# Interface Recognition in a Minibinder for a Plasmid Stabilization System Protein

The target was a bacterial plasmid stabilization system protein.

Target sequence: MKSIIIHEDAEAELWHAVDFYEDKVPGLGLDFEKSIRIALSSVQEAPKRWPKSKNGARRLLLDRFPFAIFYIEYTDFIWVIAFAHTSRKPFYWKKRIF

Starting minibinder sequence: QRRYRPPSLDEQRAALRPYLAALRAFLERLSSDPAAIDRVVDRWEARYEREIESAADGRAFRRIVFGGLPFFTGEAVRELLRSQ

Folding the sequences together gives this model.
């Protein structure tokens, strides 16, 4: 399985979202983190399963949270570009493409 | 609450060694320059040690054990590749 490499701005989005949900309801941030972890493991197992967007990044929409994971599969690793709230402008992360 | 508990300092330190070993092994697949790899690994070790020592909430640890497999920050990878 290919290693996951996460853009530093995507890391910030992840931890800010975890903190946001945990502040709303104790334990909800942990539920969000777990959903992301499961989704990333699924991407490692089957990186081509999710559809590409217009600029070549694939989009995985979470079931329980209004977030999508944007990633690109390269030869040696998977590049995670964003943990994007679905209300954000499309392609705001386009400058993060490796 | 059973939902979230920050790891102890001992747990964080115990997780750091295998994480750094995995980071080194990954960087060795990207570069044949051992001095550059040593510099990056040493920098990230020092950074995580400071975060563990300074943070009571376990924030640094979340990056270390996230996902059951090591997830590497793009910052470290870009630092290595820039030095090539």
């Amino acid at each position: 399985m290919k290693s996951i490499i996460i853009h530093e701005d995507a890391e910030a989005e992840l931890w800010h979202a975890v903190d946001f949900y945990e502040d709303k309801v104790p334990g909800l941030g942990l539920d969000f983190e777990k959903s992301i972890r499961i989704a990333l493991s699924s991407v490692q197992e089957a990186p081509k399963r999710w559809p590409k967007s217009k600029n070549g990044a694939r989009r995985l929409l979470l079931d329980r949270f209004p977030f999508a994971i944007f990633y690109i599969e390269y030869t040696d690793f998977i590049w995670v570009i964003a943990f994007a709230h679905t209300s954000r402008k499309p392609f705001y992360w386009k400058k993060r493409i490796f | 609450q059973r939902r979230y508990r920050p790891p102890s300092l001992d747990e964080q330190r115990a997780a750091l060694r295998p994480y750094l070993a995995a980071l080194r092994a990954f960087l060795e697949r990207l570069s044949s320059d051992p001095a550059a790899i040593d510099r990056v690994v040493d920098r990230w070790e020092a950074r995580y040690e400071r975060e563990i020592e300074s943070a009571a909430d376990g924030r640094a640890f979340r990056r270390i054990v996230f996902g059951g497999l090591p997830f590497f920050t793009g910052e470290a990878v870009r630092e290595l590749l820039r030095s090539q």

Every complex described here was modelled, and every outcome was predicted from those models rather than measured.

## The helices facing target W15 and W79

The first mutant combined the binder swaps R62S and F66E and ranked worse than the starting design, which remained the template, the best design so far. In binder helix 3, R62 had rested on target W15 and formed a salt bridge with target D19. Binder F66 had nestled among target L14, W15, E33, I36, R37 and L40. Neither replacement kept a lasting contact. Serine was probably too short, and glutamate ill suited to a largely nonpolar pocket with an acidic neighbour, but their effects could not be separated.

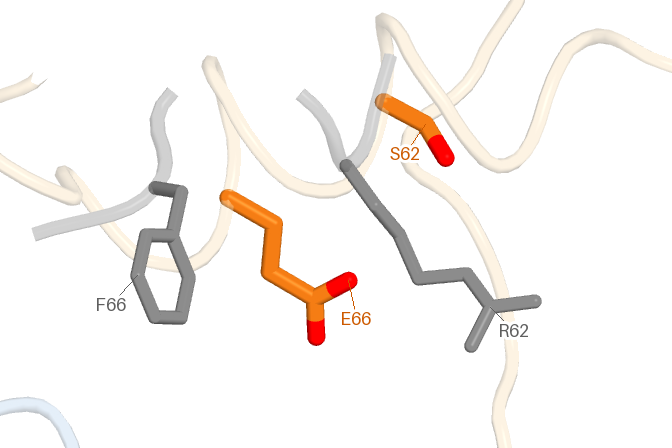
Binder swaps F66E and R62S, with the old binder laid onto the new pose, old side chains in gray and new in orange; target residues, blue in other close-ups, are too distant to be drawn. These views use one predicted model apiece and draw its polar contacts as dashes; some don't hold up in repeat predictions, and the text doesn't count them.

V65T with R78L ranked better and became the template. Position 65, in helix 3, made no persistent contact with either side chain. In helix 4, L78 gave up the arginine's salt bridge with target E8 but still lay against target W79 and F98, an aromatic surface that plausibly suited leucine. Binder R62 also changed salt-bridge partners from target D19 to E33, and binder P70 met target I5. The gain belonged to the pair, since neither swap was tested alone.

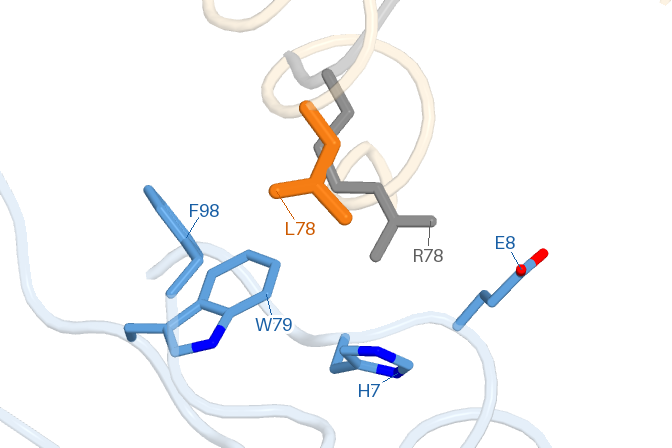
Binder swap R78L beside target H7, E8, W79 and F98.

## The paired strand and its flanking helices

F72Q ranked far worse and was dropped. At the start, this residue of the binder's strand had paired its backbone with target I4 and I6. In the template's model it sat differently, against target I6, E11, L14 and W15. Glutamine instead touched target I5 and took over the backbone hydrogen bond to target I6 from binder F71. Losing a large hydrophobic side chain was the likely cost, and new salt bridges from binder R47 and R62 to target E8 and D19 did not repay it.

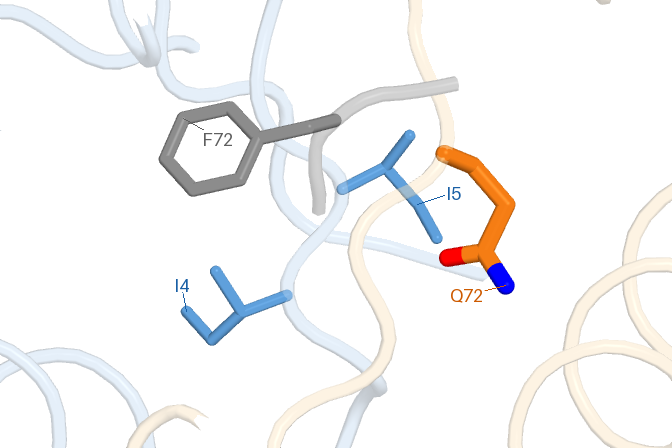
Binder swap F72Q near target I4 and I5, with the old binder overlaid on the new pose.

The mutant carrying R63K and T73A was superior by the score, and both swaps were kept. In helix 3, lysine preserved the arginine's salt bridge with target E11 and added packing against target E11 and W15. Strand residue 73 only grazed the target before and after. Lysine's flexible hydrocarbon stem lying against the tryptophan offered the more visible explanation, although this mutant did not isolate it.

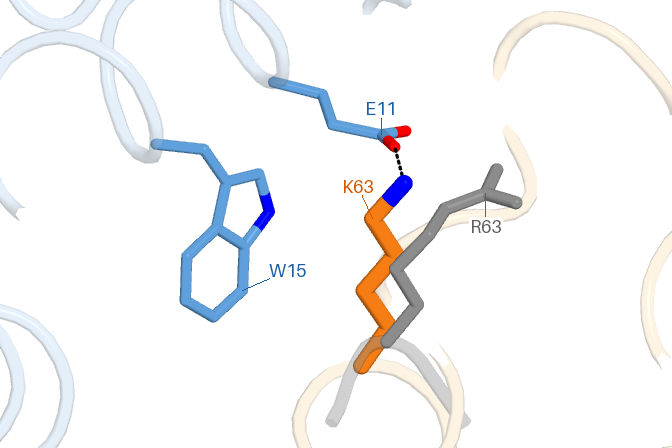
Binder swap R63K with target E11 and W15.

F71I ranked better and gave the next template. Phenylalanine had touched target I4, I6, L40 and Q44 and made a backbone hydrogen bond to I6, whereas isoleucine kept only the packing with I4 and I6. Elsewhere, binder L69 settled against target R37 and L40, binder R2 gained a backbone hydrogen bond with target G27, and binder K63 lost its salt bridge. Beta-branched residues such as isoleucine favor strands, but the benefit may have come from this wider rearrangement.

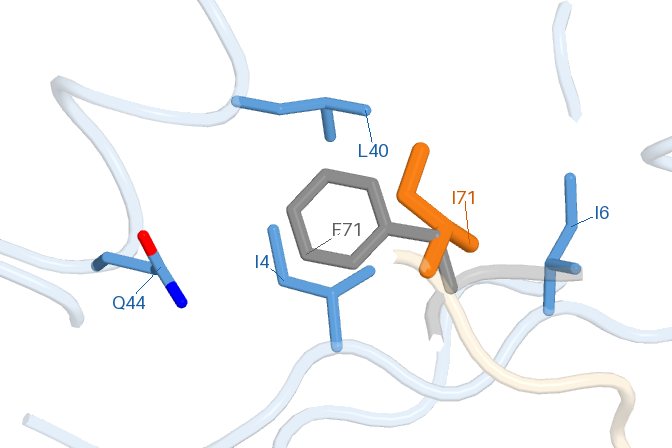
Binder swap F71I among target I4, I6, L40 and Q44.

L30F together with G74A was inferior by the score, leaving the template unchanged. In binder helix 1, residue 30 moved its contact from target D76 to F77. In helix 4, alanine retained glycine's backbone bond to target I6 and added contacts with target I5 and W79. However, binder F72 lost target I5, and binder L81 lost target F98. The extra bulk may have displaced neighbours that were already well seated.

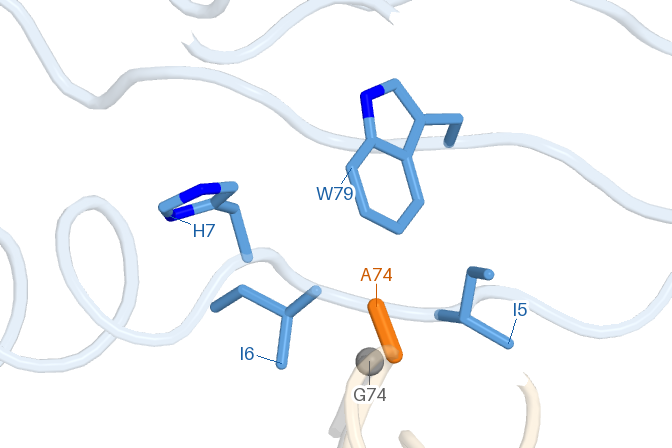
Binder swap G74A beside target I5, I6, H7 and W79.

The reversal K63R ranked far worse, so lysine stayed. Arginine formed a salt bridge with target E11 but gave up the lysine's contact with target W15. Nearby, binder L69 shifted from target R37 to S41, and binder F66 gained target L40. This single swap showed that the two positive residues were not interchangeable here, and suggested that lying against W15 mattered more than pairing with E11.

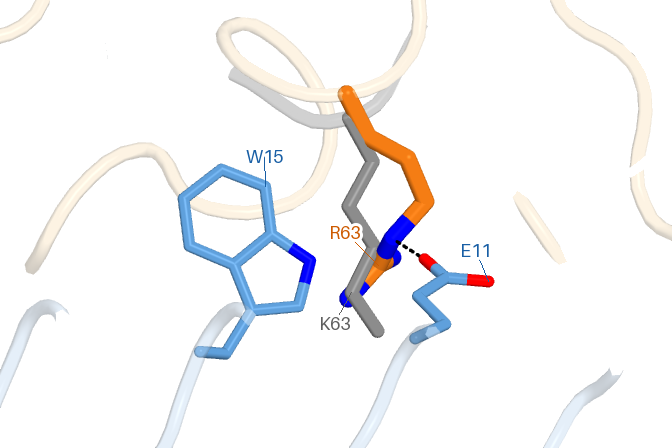
Binder swap K63R with target E11 and W15.

A mutant combining P70D, I71F and T73 restored by A73T ranked better, and all three swaps were carried forward. Loop residue P70 had only brushed target I4, whereas D70 formed a backbone hydrogen bond with it. Unlike proline, aspartate has a backbone NH and more conformational freedom, which may have let the strand pairing extend. Binder F71 lay against target I4 and L40 in place of I4 and I6, while binder L69 withdrew from target R37 and L40. Binder T73 remained peripheral. The new backbone bond was a plausible source of the gain, though no swap could claim it alone.

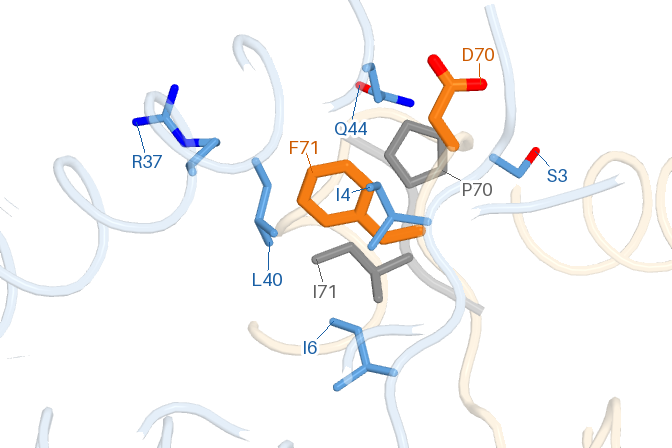
Binder swaps I71F and P70D with target S3, I4, I6, R37, L40 and Q44.

## The hydrophobic patches and their charged rims

R29V, R62F and F66I together were far inferior by the score and were discarded. In the template, binder R29 in helix 1 had hydrogen-bonded to the backbone of target D76. Binder R62 had lain on target W15 and paired with E33, and binder F66 had filled the adjoining pocket. The mutant could not be placed reliably on the target, so its contacts offered no explanation. Removing two polar links and an aromatic anchor at once may have left too little to fix its position.

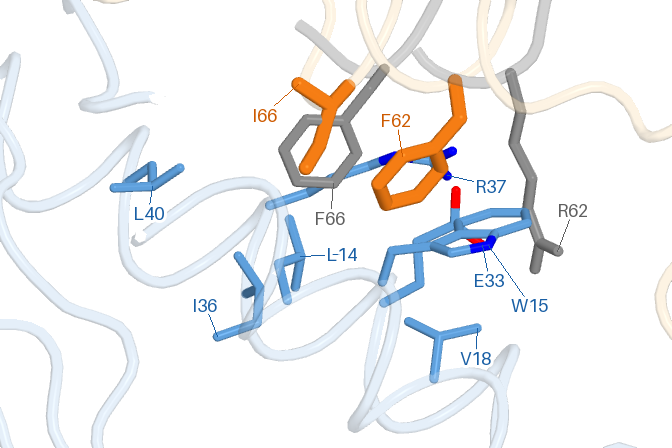
Binder swaps F66I and R62F with target L14, W15, V18, E33, I36, R37 and L40.

Pairing L30F with L78V gave a mutant that ranked worse, and both leucines stayed. Binder F30 kept target F77 but lost D76. The shorter V78 scarcely reached target F98, where leucine had covered both W79 and F98. Binder R29 gained a salt bridge with target D76, and binder T73 a hydrogen bond to target E11, but these apparently did not offset the lost packing.

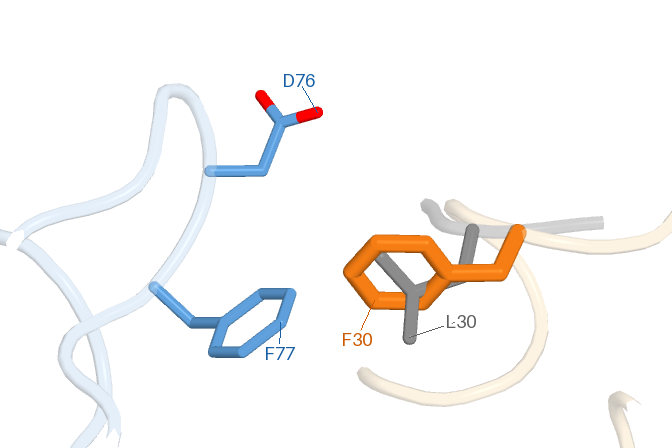
Binder swap L30F next to target D76 and F77.

R29Q with R59I ranked far worse and was not kept. Glutamine failed to maintain the hydrogen bond to the backbone of target D76. In helix 3, isoleucine still touched target W15 but could not replace the salt bridge from R59 to target D19. The backbone bond between binder R2 and target G27 also disappeared. Arginine probably suited these sites because it combined long reach with a charged, hydrogen-bonding tip.

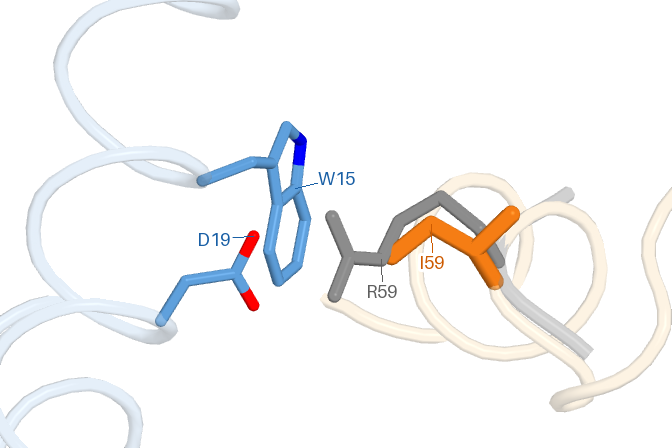
Binder swap R59I with target W15 and D19.

The combination of Q1M, F71I and V77I was far inferior to the template by the score. At the binder's N-terminus, methionine gained a contact with target P26, while neighbouring R2 lost its backbone bond to target G27. Binder I71 touched target I4, I6 and L40, and binder I77 met target I5 as valine had. Binder L30 lost target D76. These modest changes did not clearly explain so large a drop. Since F71I had helped earlier, either its effect depended on context or the other swaps outweighed it.

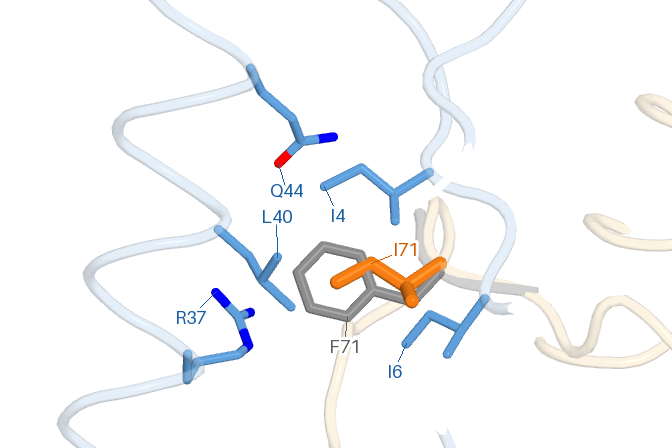
Binder swap F71I among target I4, I6, R37, L40 and Q44.

R59Y and D70P together ranked far worse, and the template stood. Tyrosine preserved the contact with target W15 but lost the salt bridge to target D19, which binder R62 picked up. Proline lost the backbone bond to target I4, and binder F72 no longer touched target S3. Either swap could have been responsible, though the result agreed with earlier hints favoring arginine at 59 and a proline-free backbone at 70.

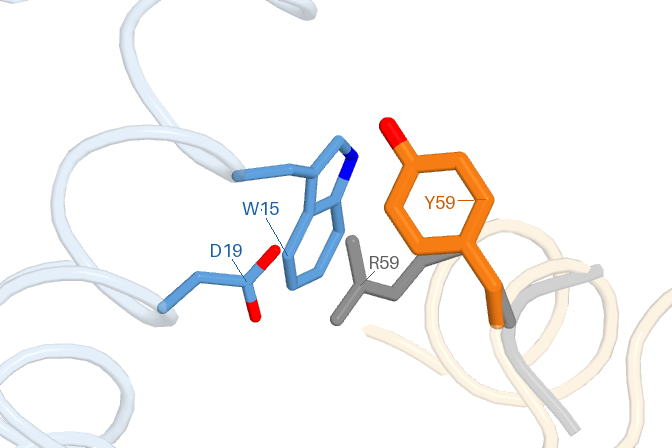
Binder swap R59Y beside target W15 and D19.

## The aromatic core and the face of target I5

The mutant with K63R and F71P ranked far worse and was set aside. Binder R63 again paired with target E11 at the expense of target W15. Proline lost the phenylalanine's contacts with target I4 and L40, and adjacent binder D70 lost its backbone bond. Proline probably distorted the strand, but K63R had been very costly alone, so the share due to F71P was uncertain.

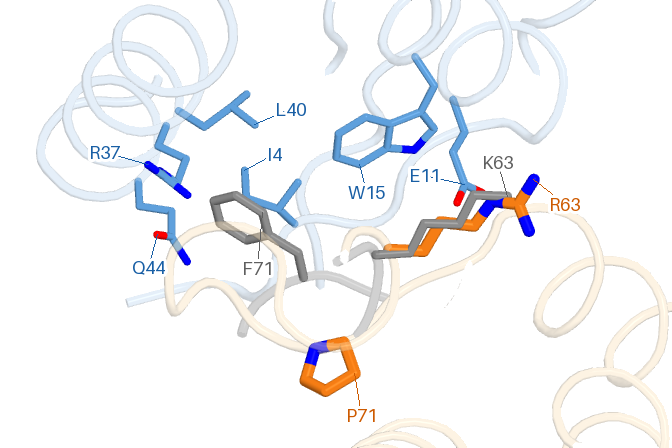
Binder swaps F71P and K63R with target I4, E11, W15, R37, L40 and Q44.

F26Q with F66Y was far inferior by the score, and neither was retained. In helix 1, F26 had covered target S3, I5 and F77; glutamine hydrogen-bonded to S3 and kept I5 but lost F77. Tyrosine at 66 touched only target R37. The binder shifted on the target, and its R59 and K63 both left target W15. The pocket may have had no room or partner for the added hydroxyl, although F26Q could also have driven the movement.

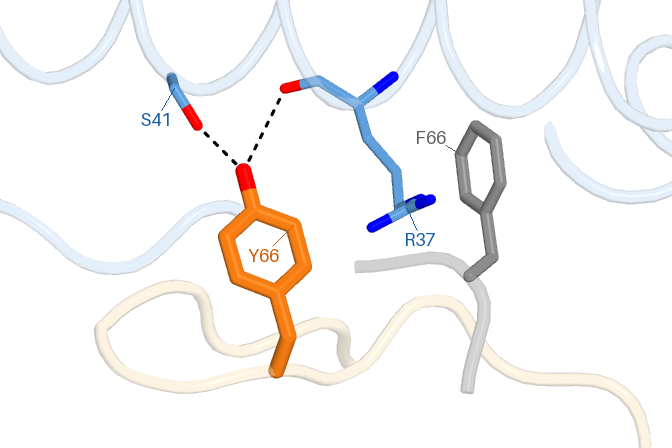
Binder swap F66Y near target R37 and S41, with the old binder overlaid on the new pose.

R2H, R59H and F66I jointly ranked far worse than the template. Binder R2 had bonded to the backbone of target G27, lain against target L30 and paired with target D31, whereas histidine merely skimmed that leucine. Binder H59 lost target D19 and hardly reached W15. Of the whole pocket, binder I66 kept only target W15. Histidine, shorter and mostly uncharged, was presumably a poor substitute for arginine, and isoleucine seemed unable to match the phenyl ring's reach.

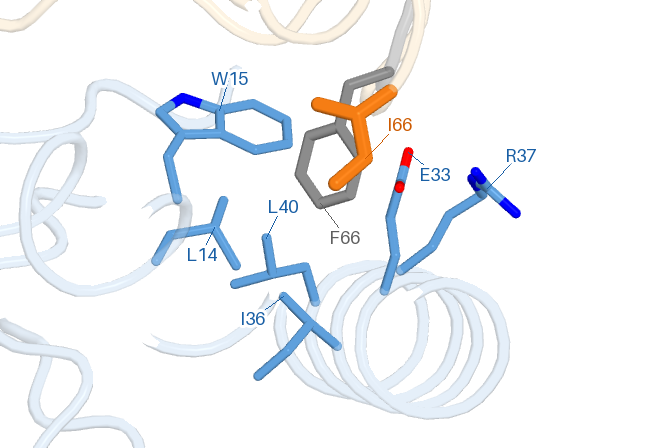
Binder swap F66I with target L14, W15, E33, I36, R37 and L40.

V77R and E79Q, both in binder helix 4, gave a mutant that ranked far worse and was rejected. Binder V77 had rested on target I5, while binder E79 had made no lasting contact. No dependable arrangement of the complex emerged, so new contacts could not be read. Forcing a long, charged side chain into valine's small nonpolar site was the likelier cause, but this remained an inference.

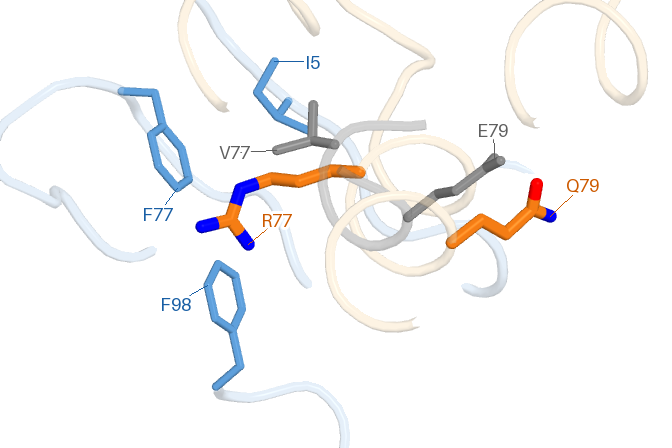
Binder swaps V77R and E79Q with target I5, F77 and F98.

## The interface as a whole

The best design was the template produced by P70D, I71F and A73T. It differed from the start by R63K, V65T, P70D and R78L, ranked far better than the start, and had a confidently predicted interface.

Final sequence: QRRYRPPSLDEQRAALRPYLAALRAFLERLSSDPAAIDRVVDRWEARYEREIESAADGRAFRKITFGGLDFFTGEAVLELLRSQ

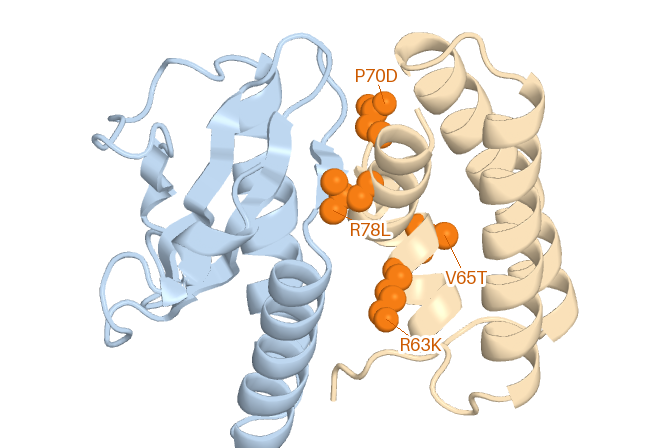
The whole final complex, with the target pale blue, the binder pale orange and side chains that differ from the start as orange spheres.

The predictions favored a binder that paired with the target's N-terminal strand, using the backbones of D70, F72 and G74 to hydrogen-bond with target I4 and I6. Around that pairing they favored phenylalanines: F66 in the pocket between target W15 and L40, F71 on target I4 and L40, and F72 and F26 over target S3 and I5. Isoleucine also served at 71 in one setting. Aliphatic residues completed the nonpolar face, with binder V77 on target I5, binder L30 on target F77, and binder L78 and L81 on the patch formed by target W79 and F98.

At the rim, the predictions favored long, positive side chains. Binder R2, R59 and R62 paired with target D31, D19 and E33, respectively, and binder R29 reached the backbone of target D76. Position 63 was best served by lysine lying against target W15.

The clearest choices to avoid, each tested alone, were glutamine at binder position 72 and arginine at 63. Combined swaps also argued, less directly, against replacing F66 or the rim arginines, placing proline at 70 or 71, enlarging 30 or 74, shortening L78, and putting a charge at 77. An added salt bridge or contact often failed to improve predicted binding when existing packing or backbone pairing was lost with it.